# Reshaping a nanobody against L-asparaginase

The target is L-asparaginase from Enterobacterales: MSAGNPNSITPPPSRSINAYFDVSKLTSLPKVEILYSYQAQDTAILDAALKSGAKGIVIAGNGNGNVSTNMEAAIGKLHQQGIPVVMSTRTGAGYVSTKSFAIGAGFLNPQKSRVLLQLALASGADLPQIASYFDHQR

The starting nanobody, numbered sequentially like the target: QVKLEESGGGLVQAGGSLRLSCAASGRTLDDFLFGWFRQTPGKERELVAAILWDIDLTHYADSVKGRFTISRDNAKSTVYLQMNSLKPEDTAVYYCAAYDALTETDYWGPGTQVTVSS

Here is the predicted structure of the unmutated complex.
Amino acid sequence: MSAGNPNSITPPPSRSINAYFDVSKLTSLPKVEILYSYQAQDTAILDAALKSGAKGIVIAGNGNGNVSTNMEAAIGKLHQQGIPVVMSTRTGAGYVSTKSFAIGAGFLNPQKSRVLLQLALASGADLPQIASYFDHQR
Amino acid sequence: QVKLEESGGGLVQAGGSLRLSCAASGRTLDDFLFGWFRQTPGKERELVAAILWDIDLTHYADSVKGRFTISRDNAKSTVYLQMNSLKPEDTAVYYCAAYDALTETDYWGPGTQVTVSS
């Protein structure tokens, strides 16, 4: 075993010292929720995410990021209120263009879209600036 | 698996400058968020600066804004932290970290000591 120091294998207090990025804490990065298309059958899930403290939302939809007409209307209302909603695909394999009602993630998968949105929000970006970050082809 | 190795730490006088480097190896980094963290004894590790690997978007802690600059050289798989106008309060172990957004896995370097004397 270790060289006579059993404390070397104790689940370290370093777990309490956050050994991973703290993307959700108040002093680090704003909270962004990913909502998958199978979860987003009811527009109430948007309200639930916001009530939980989300400052932005990524929709992991199908194909090029299409959602139902009712979901489009709900997302558009948030967009008009200045709340960023980014449309991506669950597979990350397709291109999602920006739409009149929401920002398109381009080629970014939902997980990278969340991180990009979190950094943009932390930097004080507004919706046009956020959209410009997602217009990059990389 | 990704390996991270910091360099460039050391002792510097207040008002001075240091440049930290974080060399990354092991795989392609396209979906990664990179960050510099620091920790002083008895305190929690705090995020200092972050950068996305393939998009020019950065974030800084308020305590270092205007003094520190994070950057990257994709060809060398290296992330940098330029630290200017250093203060004794910047004394800490600095860690490079990489977060793979796709697998939600983080990787950490062993850390490098920065000591700022007044």
């Amino acid at each position: 075993m270790s060289a006579g120091n059993p404390n070397s294998i104790t689940p370290p207090p370093s777990r309490s010292i956050n050994a991973y990025f703290d993307v959700s804490k108040l002093t680090s990065l704003p909270k962004v929720e990913i909502l998958y298309s199978y979860q987003a059958q009811d527009t109430a899930i948007l309200d639930a995410a916001l009530k939980s403290g989300a400052k932005g939302i990524v929709i992991a939809g199908n194909g090029n990021g299409n959602v139902s007409t009712n979901m489009e209307a709900a997302i558009g209302k948030l967009h008009q209120q200045g709340i960023p909603v980014v449309m991506s695909t669950r597979t990350g394999a397709g291109y999602v263009s920006t739409k009149s009602f929401a920002i398109g993630a381009g080629f970014l998968n939902p997980q990278k879209s969340r991180v990009l949105l979190q950094l943009a929000l932390a930097s004080g970006a507004d919706l046009p600036q956020i959209a410009s970050y997602f217009d990059h082809q990389r | 698996q990704v390996k991270l190795e910091e360099s460039g730490g050391g002792l510097v006088q207040a008002g001075g400058s240091l440049r930290l480097s974080c060399a990354a190896s092991g795989r392609t980094l396209d979906d990664f968020l990179f960050g510099w963290f620091r920790q002083t004894p008895g305190k929690e590790r705090e995020l200092v600066a972050a950068i996305l690997w393939d998009i020019d978007l950065t974030h800084y802690a308020d305590s270092v804004k205007g003094r520190f600059t994070i950057s990257r050289d994709n060809a060398k798989s290296t992330v940098y932290l330029q630290m200017n106008s250093l203060k004794p309060e910047d004394t800490a172990v600095y860690y490079c970290a990489a977060y793979d957004a796709l697998t939600e896995t983080d990787y950490w370097g062993p850390g490098t000591q920065v000591t700022v004397s007044s």

Every structure and binding effect here comes from computation, not measurement.

## CDR2, CDR3 and the target's helices

What happens when the nanobody takes the swaps Gly35→Asn, Asp54→Gln, Leu57→Glu and Ala101→Ile? Gly35 and Asp54 only graze the target, while Leu57 rests on target Leu119, Ala120 and Tyr133, and Ala101 on target Gln111. The mutant underperforms the starting design in silico. No reliable pose emerges, though placing a charge on that hydrophobic patch is a plausible cost.

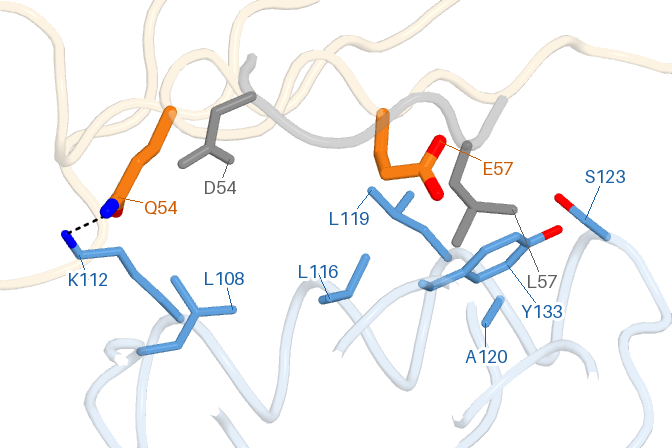
Leu57→Glu and Asp54→Gln near Lys112, Leu119 and Tyr133, with old side chains gray, new ones orange and target residues blue. Dashes in these pictures mark polar contacts in a single prediction; the discussion ignores those that don't recur across predictions.

How about Leu57→Phe and Ala101→Val, together with Tyr99→Gln, which removes a CDR3 ring lying on target Phe21 and Val115? Predicted binding is far stronger, and this mutant becomes the incumbent, the design to beat. In a shifted pose, Phe57 adds target Leu116 to its partners, Val101 adds Lys112 and Val115, and Gln99 hydrogen-bonds to the Phe21 backbone. Fuller hydrophobic coverage may explain the gain, but the swaps share the credit.

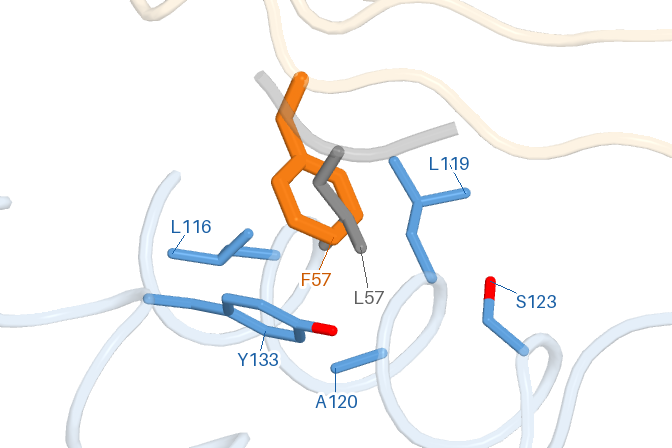
Leu57→Phe beside target Leu116, Leu119, Ala120 and Tyr133.

What follows from Phe34→Arg, Phe57→Met, Gln99→Glu and Tyr107→Phe? Of the old residues, only Phe57 on its hydrophobic patch and Gln99 at target Phe21 make substantial contact. The modelled interface deteriorates sharply. Met57 misses target Leu116, and Glu99 trades the backbone bond for contact with Lys112, so two useful attachments probably suffer together.

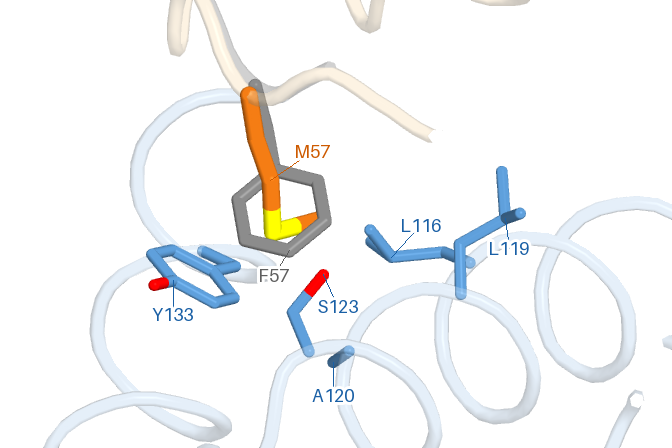
Phe57→Met near target Leu116, Leu119 and Tyr133, with the old binder laid onto the new pose.

Suppose Gln99→Glu comes with Leu33→Ser and Leu102→Asn instead? CDR1's Leu33 covers target Phe21 and Val115, and CDR3's Leu102 leans on Gln111. The predicted effect is strongly negative. Glu99 forms a salt bridge with target Arg114, but Ser33 and Asn102 hardly reach the surface. An ion pair apparently cannot make up for the lost packing.

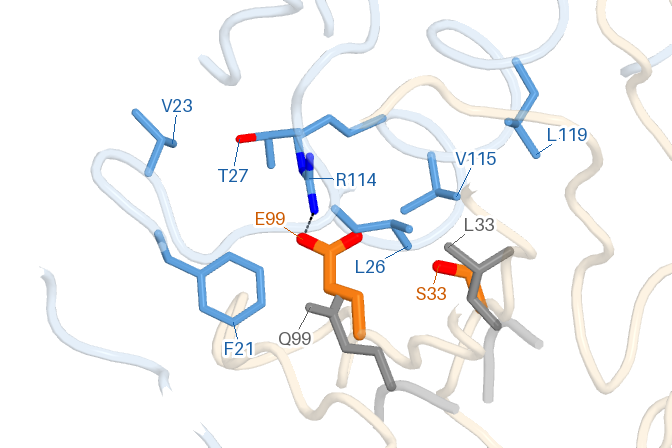
Gln99→Glu and Leu33→Ser among target Phe21, Arg114 and Val115.

## Around target Phe21 and Lys112

Where do Asp31→Glu, Leu52→Ile, Asp106→Asn and Tyr107→Asp lead? Asp31 pairs with target Lys112, Leu52 sits on Val115 and Leu116, Asp106 bonds to the backbone of Phe21 and Asp22, and Tyr107 has no stable partner. Predicted binding is essentially unchanged, so the incumbent stays. Asn106 loses the backbone bonds, while Glu31 hydrogen-bonds to target Asn109 and Ile52 adds Leu119. Gains and losses may cancel.

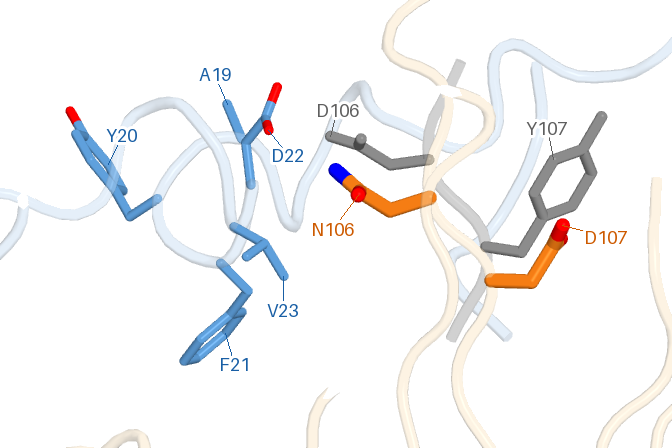
Asp106→Asn and Tyr107→Asp near target Tyr20, Phe21 and Asp22.

And if Leu52→Ile joins Phe57→Leu, Ala97→Val and Asp106→Phe? The first two positions face the target's helices, while Ala97 and Asp106 touch its Phe21. This mutant underperforms badly in silico. Leu57 misses target Ala120, Val97 loses contact, and Phe106 meets Val23 instead. The nanobody's Leu33 and Phe37 also leave Phe21, which suggests a broad loosening with little in return.

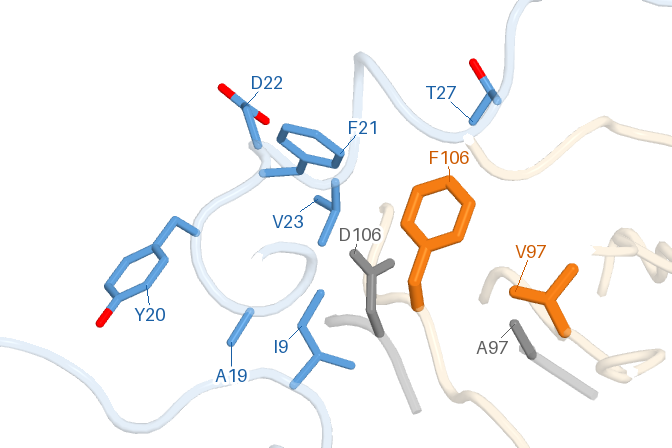
Asp106→Phe and Ala97→Val near target Phe21, Asp22 and Val23.

What do longer CDR3 side chains do, through Ala97→Gln, Gln99→Lys, Val101→Tyr and Asp106→Glu? Val101 touches target Gln111, Lys112 and Val115, and the other three converge on Phe21. Predicted binding is much weaker. Tyr101 keeps the same partners, but the rest all leave Phe21, and the nanobody's Asp31 loses its salt bridge. The extra length probably fits poorly here.

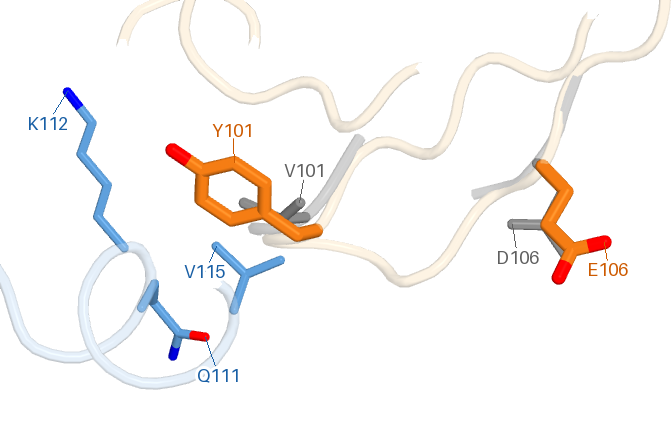
Val101→Tyr and Asp106→Glu, with target Gln111, Lys112 and Val115 drawn and the old binder laid onto the new pose.

How does the interface respond to Asp30→Tyr, Asp31→Gln, Gly35→Gln and Leu52→Tyr? Both aspartates hold target Lys112, Asp30 through its backbone; Gly35 skims Phe21, and Leu52 covers Val115 and Leu116. The predicted effect is negative. The nanobody binds in a different modelled pose, with Tyr52 on target Lys112, Val115 and Leu119. Positions 30 and 31 disengage, a likely source of the loss.

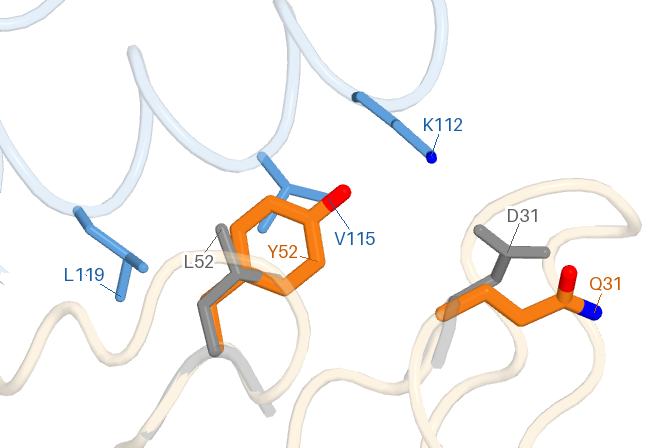
Leu52→Tyr and Asp31→Gln near target Lys112, Val115 and Leu119, with the old binder laid onto the new pose.

## Polar contacts and their hydrophobic neighbours

Consider His59→Leu, Glu104→Trp, Asp106→Trp and Tyr107→Met: what does this hydrophobic set do? His59 hydrogen-bonds to target Ser123, Glu104 pairs with Arg114, Asp106 holds the Phe21 and Asp22 backbone, and Tyr107 is free. The modelled interface deteriorates severely. In a new pose, Leu59 touches target Phe21 and Leu119, Trp104 lies on Arg114, and Trp106 finds no partner. That packing seems too little to repay the lost polar bonds.

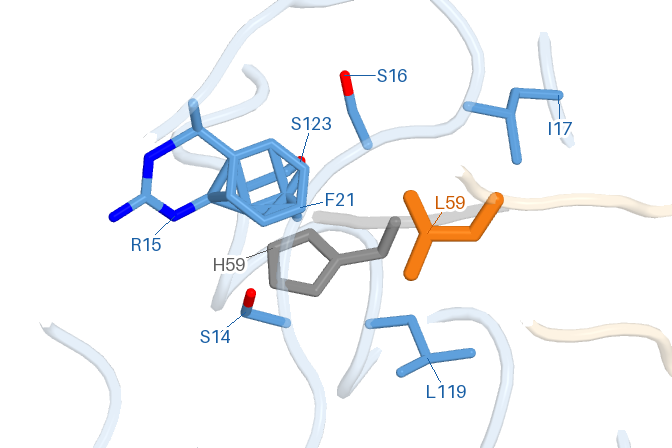
His59→Leu with target Phe21, Leu119 and Ser123.

What of Asp31→Glu, Leu52→Phe and Ala97→Gly, at positions touching target Lys112, the Val115–Leu116 pair and Phe21, respectively? Predicted binding is weaker. Glu31 and Gly97 scarcely touch their partners, and Phe52 exchanges target Leu116 for Lys112. Since Glu31 also appeared in a neutral mutant, the lost salt bridge is probably not the whole explanation.

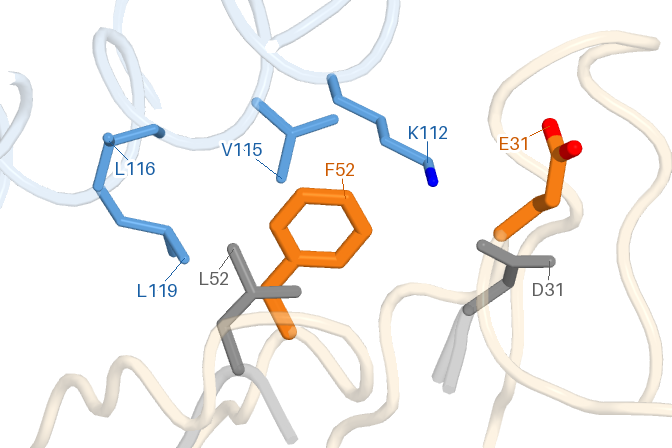
Leu52→Phe and Asp31→Glu near target Lys112, Val115 and Leu116.

How do Leu33→Phe, Leu52→Asn and Asp54→Ser fare? Both leucines press on target Val115, and Asp54 now forms a salt bridge with Lys112. The mutant underperforms by a wide margin in silico. Its pose is too uncertain to read, but Asn52 would bring a polar group to a hydrophobic surface, and Ser54 cannot pair charges.

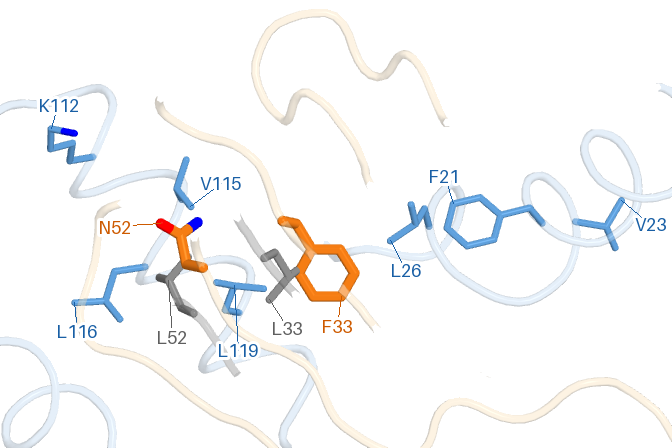
Leu33→Phe and Leu52→Asn near target Phe21, Val115 and Leu116.

What comes of Asp30→Ala, Asp54→Tyr, Phe57→Gln and Ala98→Leu? The aspartates engage target Lys112, Phe57 covers the patch around Leu119, and Ala98 brushes Phe21. Here the predicted effect is heavily negative, with no dependable pose. Giving up both an ion pair and a hydrophobic ring is a possible cause.

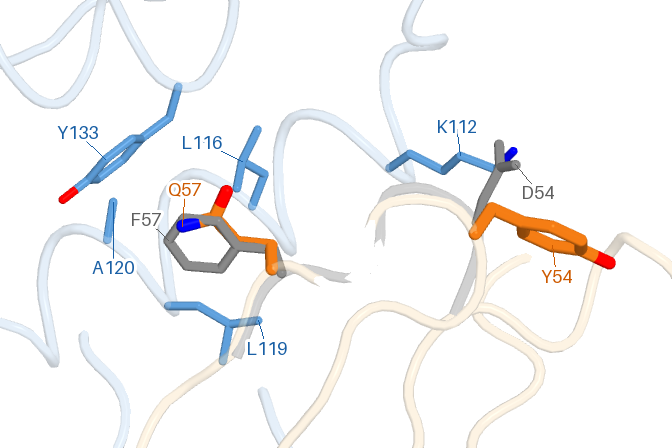
Phe57→Gln and Asp54→Tyr near target Lys112, Leu119 and Tyr133, with the mutant laid onto the incumbent's pose.

## Target Tyr20 to Thr27, and the Leu119 patch

What about Phe34→Ile, Gly35→Tyr, Glu104→Tyr and Asp106→Pro? Phe34 and Gly35 just skim target Phe21, while Glu104 pairs with Arg114 and Asp106 bonds to the target backbone. The modelled interface improves, and all four swaps enter the new incumbent. Tyr35 packs against target Val23 and Thr27, Pro106 against Tyr20 and Val23, and Tyr104 against Arg114; Ile34 has no lasting contact. The nanobody's Phe37 moves from Phe21 to Val23 and Thr27. This new packing plausibly outweighs the polar bonds surrendered.

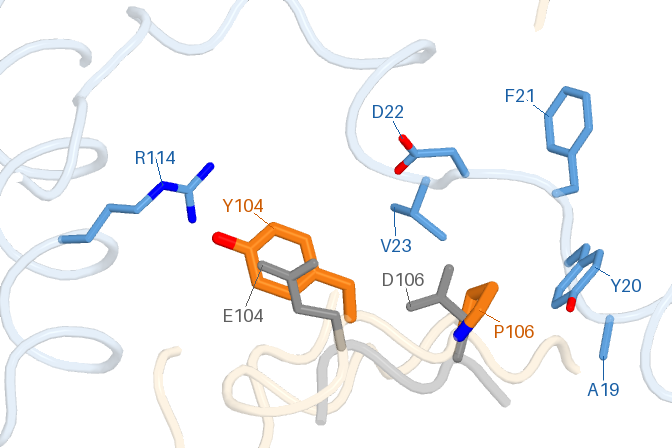
Asp106→Pro and Glu104→Tyr with target Tyr20, Val23 and Arg114.

From there, what do Tyr35→Trp, Leu52→Phe, Phe57→Leu and Pro106→Val bring? Tyr35 and Pro106 share target Val23, and Leu52 and Phe57 share Leu116. Predicted binding is far weaker. Trp35 and Val106 both leave Val23, Phe52 leaves Leu116, and the nanobody's His59 loses its bond to Ser123. Leu57 keeps all four of the ring's partners, so the damage may lie in the other swaps.

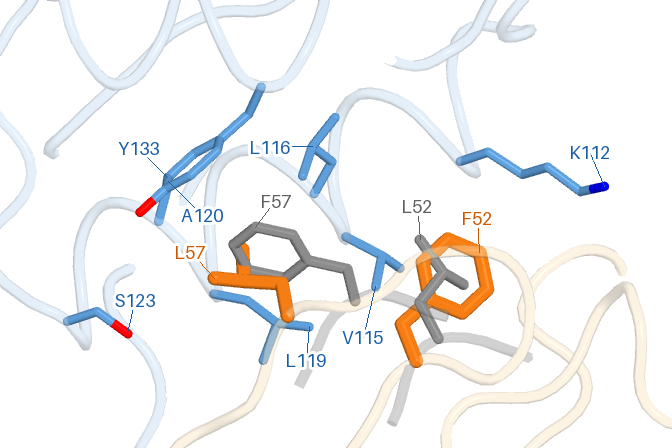
Phe57→Leu and Leu52→Phe near target Val115, Leu116 and Leu119.

What is the effect of Asp31→Phe, Phe57→Tyr and Leu102→Ile, whose old residues meet target Lys112, the Leu119 patch and Gln111? The predicted effect is steeply negative. Without a trustworthy pose, the lost charge at 31 and the added hydroxyl at 57 are only suspects.

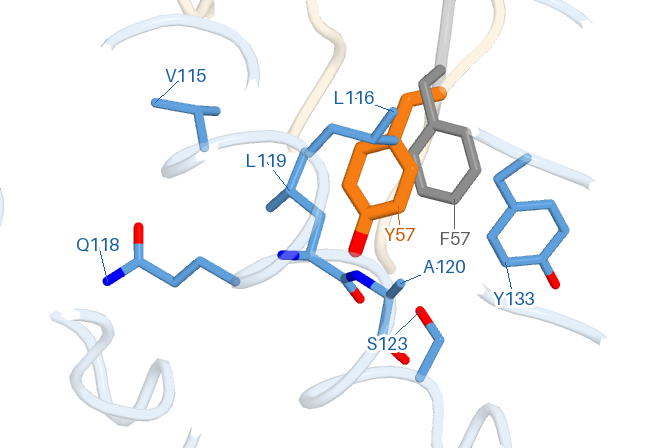
Phe57→Tyr near target Leu116, Leu119 and Tyr133, with the mutant laid onto the incumbent's pose.

And Asp31→Asn, Phe57→Trp and Leu102→Tyr, at those same three contacts? This mutant greatly underperforms the incumbent in silico. Again no pose is reliable, so contacts cannot explain the result, although the larger rings might crowd the interface.

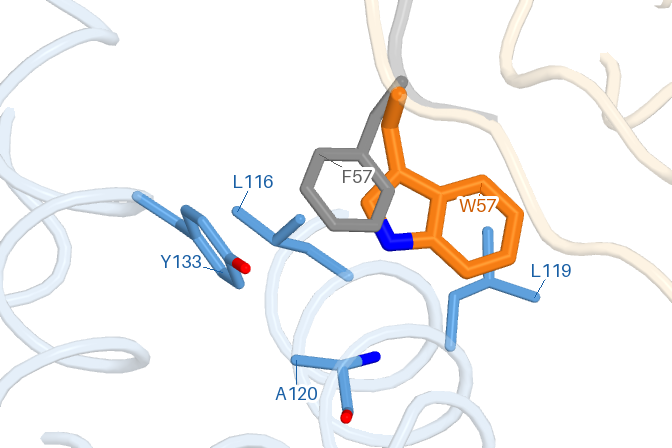
Phe57→Trp with target Leu116, Leu119, Ala120 and Tyr133, the mutant laid onto the incumbent's pose.

## What the target wants

The best design carries Phe34→Ile, Gly35→Tyr, Leu57→Phe, Tyr99→Gln, Ala101→Val, Glu104→Tyr and Asp106→Pro. Its interface is confidently modelled, and its predicted binding is far stronger than at the start.

Its sequence: QVKLEESGGGLVQAGGSLRLSCAASGRTLDDFLIYWFRQTPGKERELVAAILWDIDFTHYADSVKGRFTISRDNAKSTVYLQMNSLKPEDTAVYYCAAQDVLTYTPYWGPGTQVTVSS

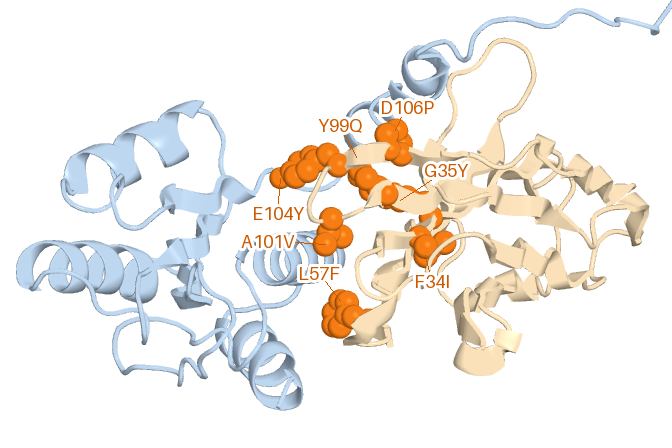
The final complex, target pale blue and nanobody pale orange, with side chains that differ from the start as orange spheres.

The predictions favor hydrophobic cover for target Val115, Leu116, Leu119, Ala120 and Tyr133, supplied by nanobody Leu33, Leu52, Ile55, Phe57 and Val101. They also favor packing along the target's Tyr20, Val23, Leu26 and Thr27, using Tyr35, Pro106 and framework Phe37 and Trp108.

Around these patches, the preferred design holds target Lys112 with acidic Asp31 and Asp54 and the backbone of Asp30, and hydrogen-bonds His59 to target Ser123. Its Leu102 rests on Gln111 and its Tyr104 on Arg114. A salt bridge to Arg114 and packing on Phe21 both appear dispensable.

The predictions argue against polar replacements at nanobody positions 33, 52 and 57, aromatic rings at 52, and removing the acids facing Lys112. Every mutant that replaced Phe57 also did much worse in silico. Because swaps always came in groups, these are preferences of combinations, and no single residue's contribution is isolated.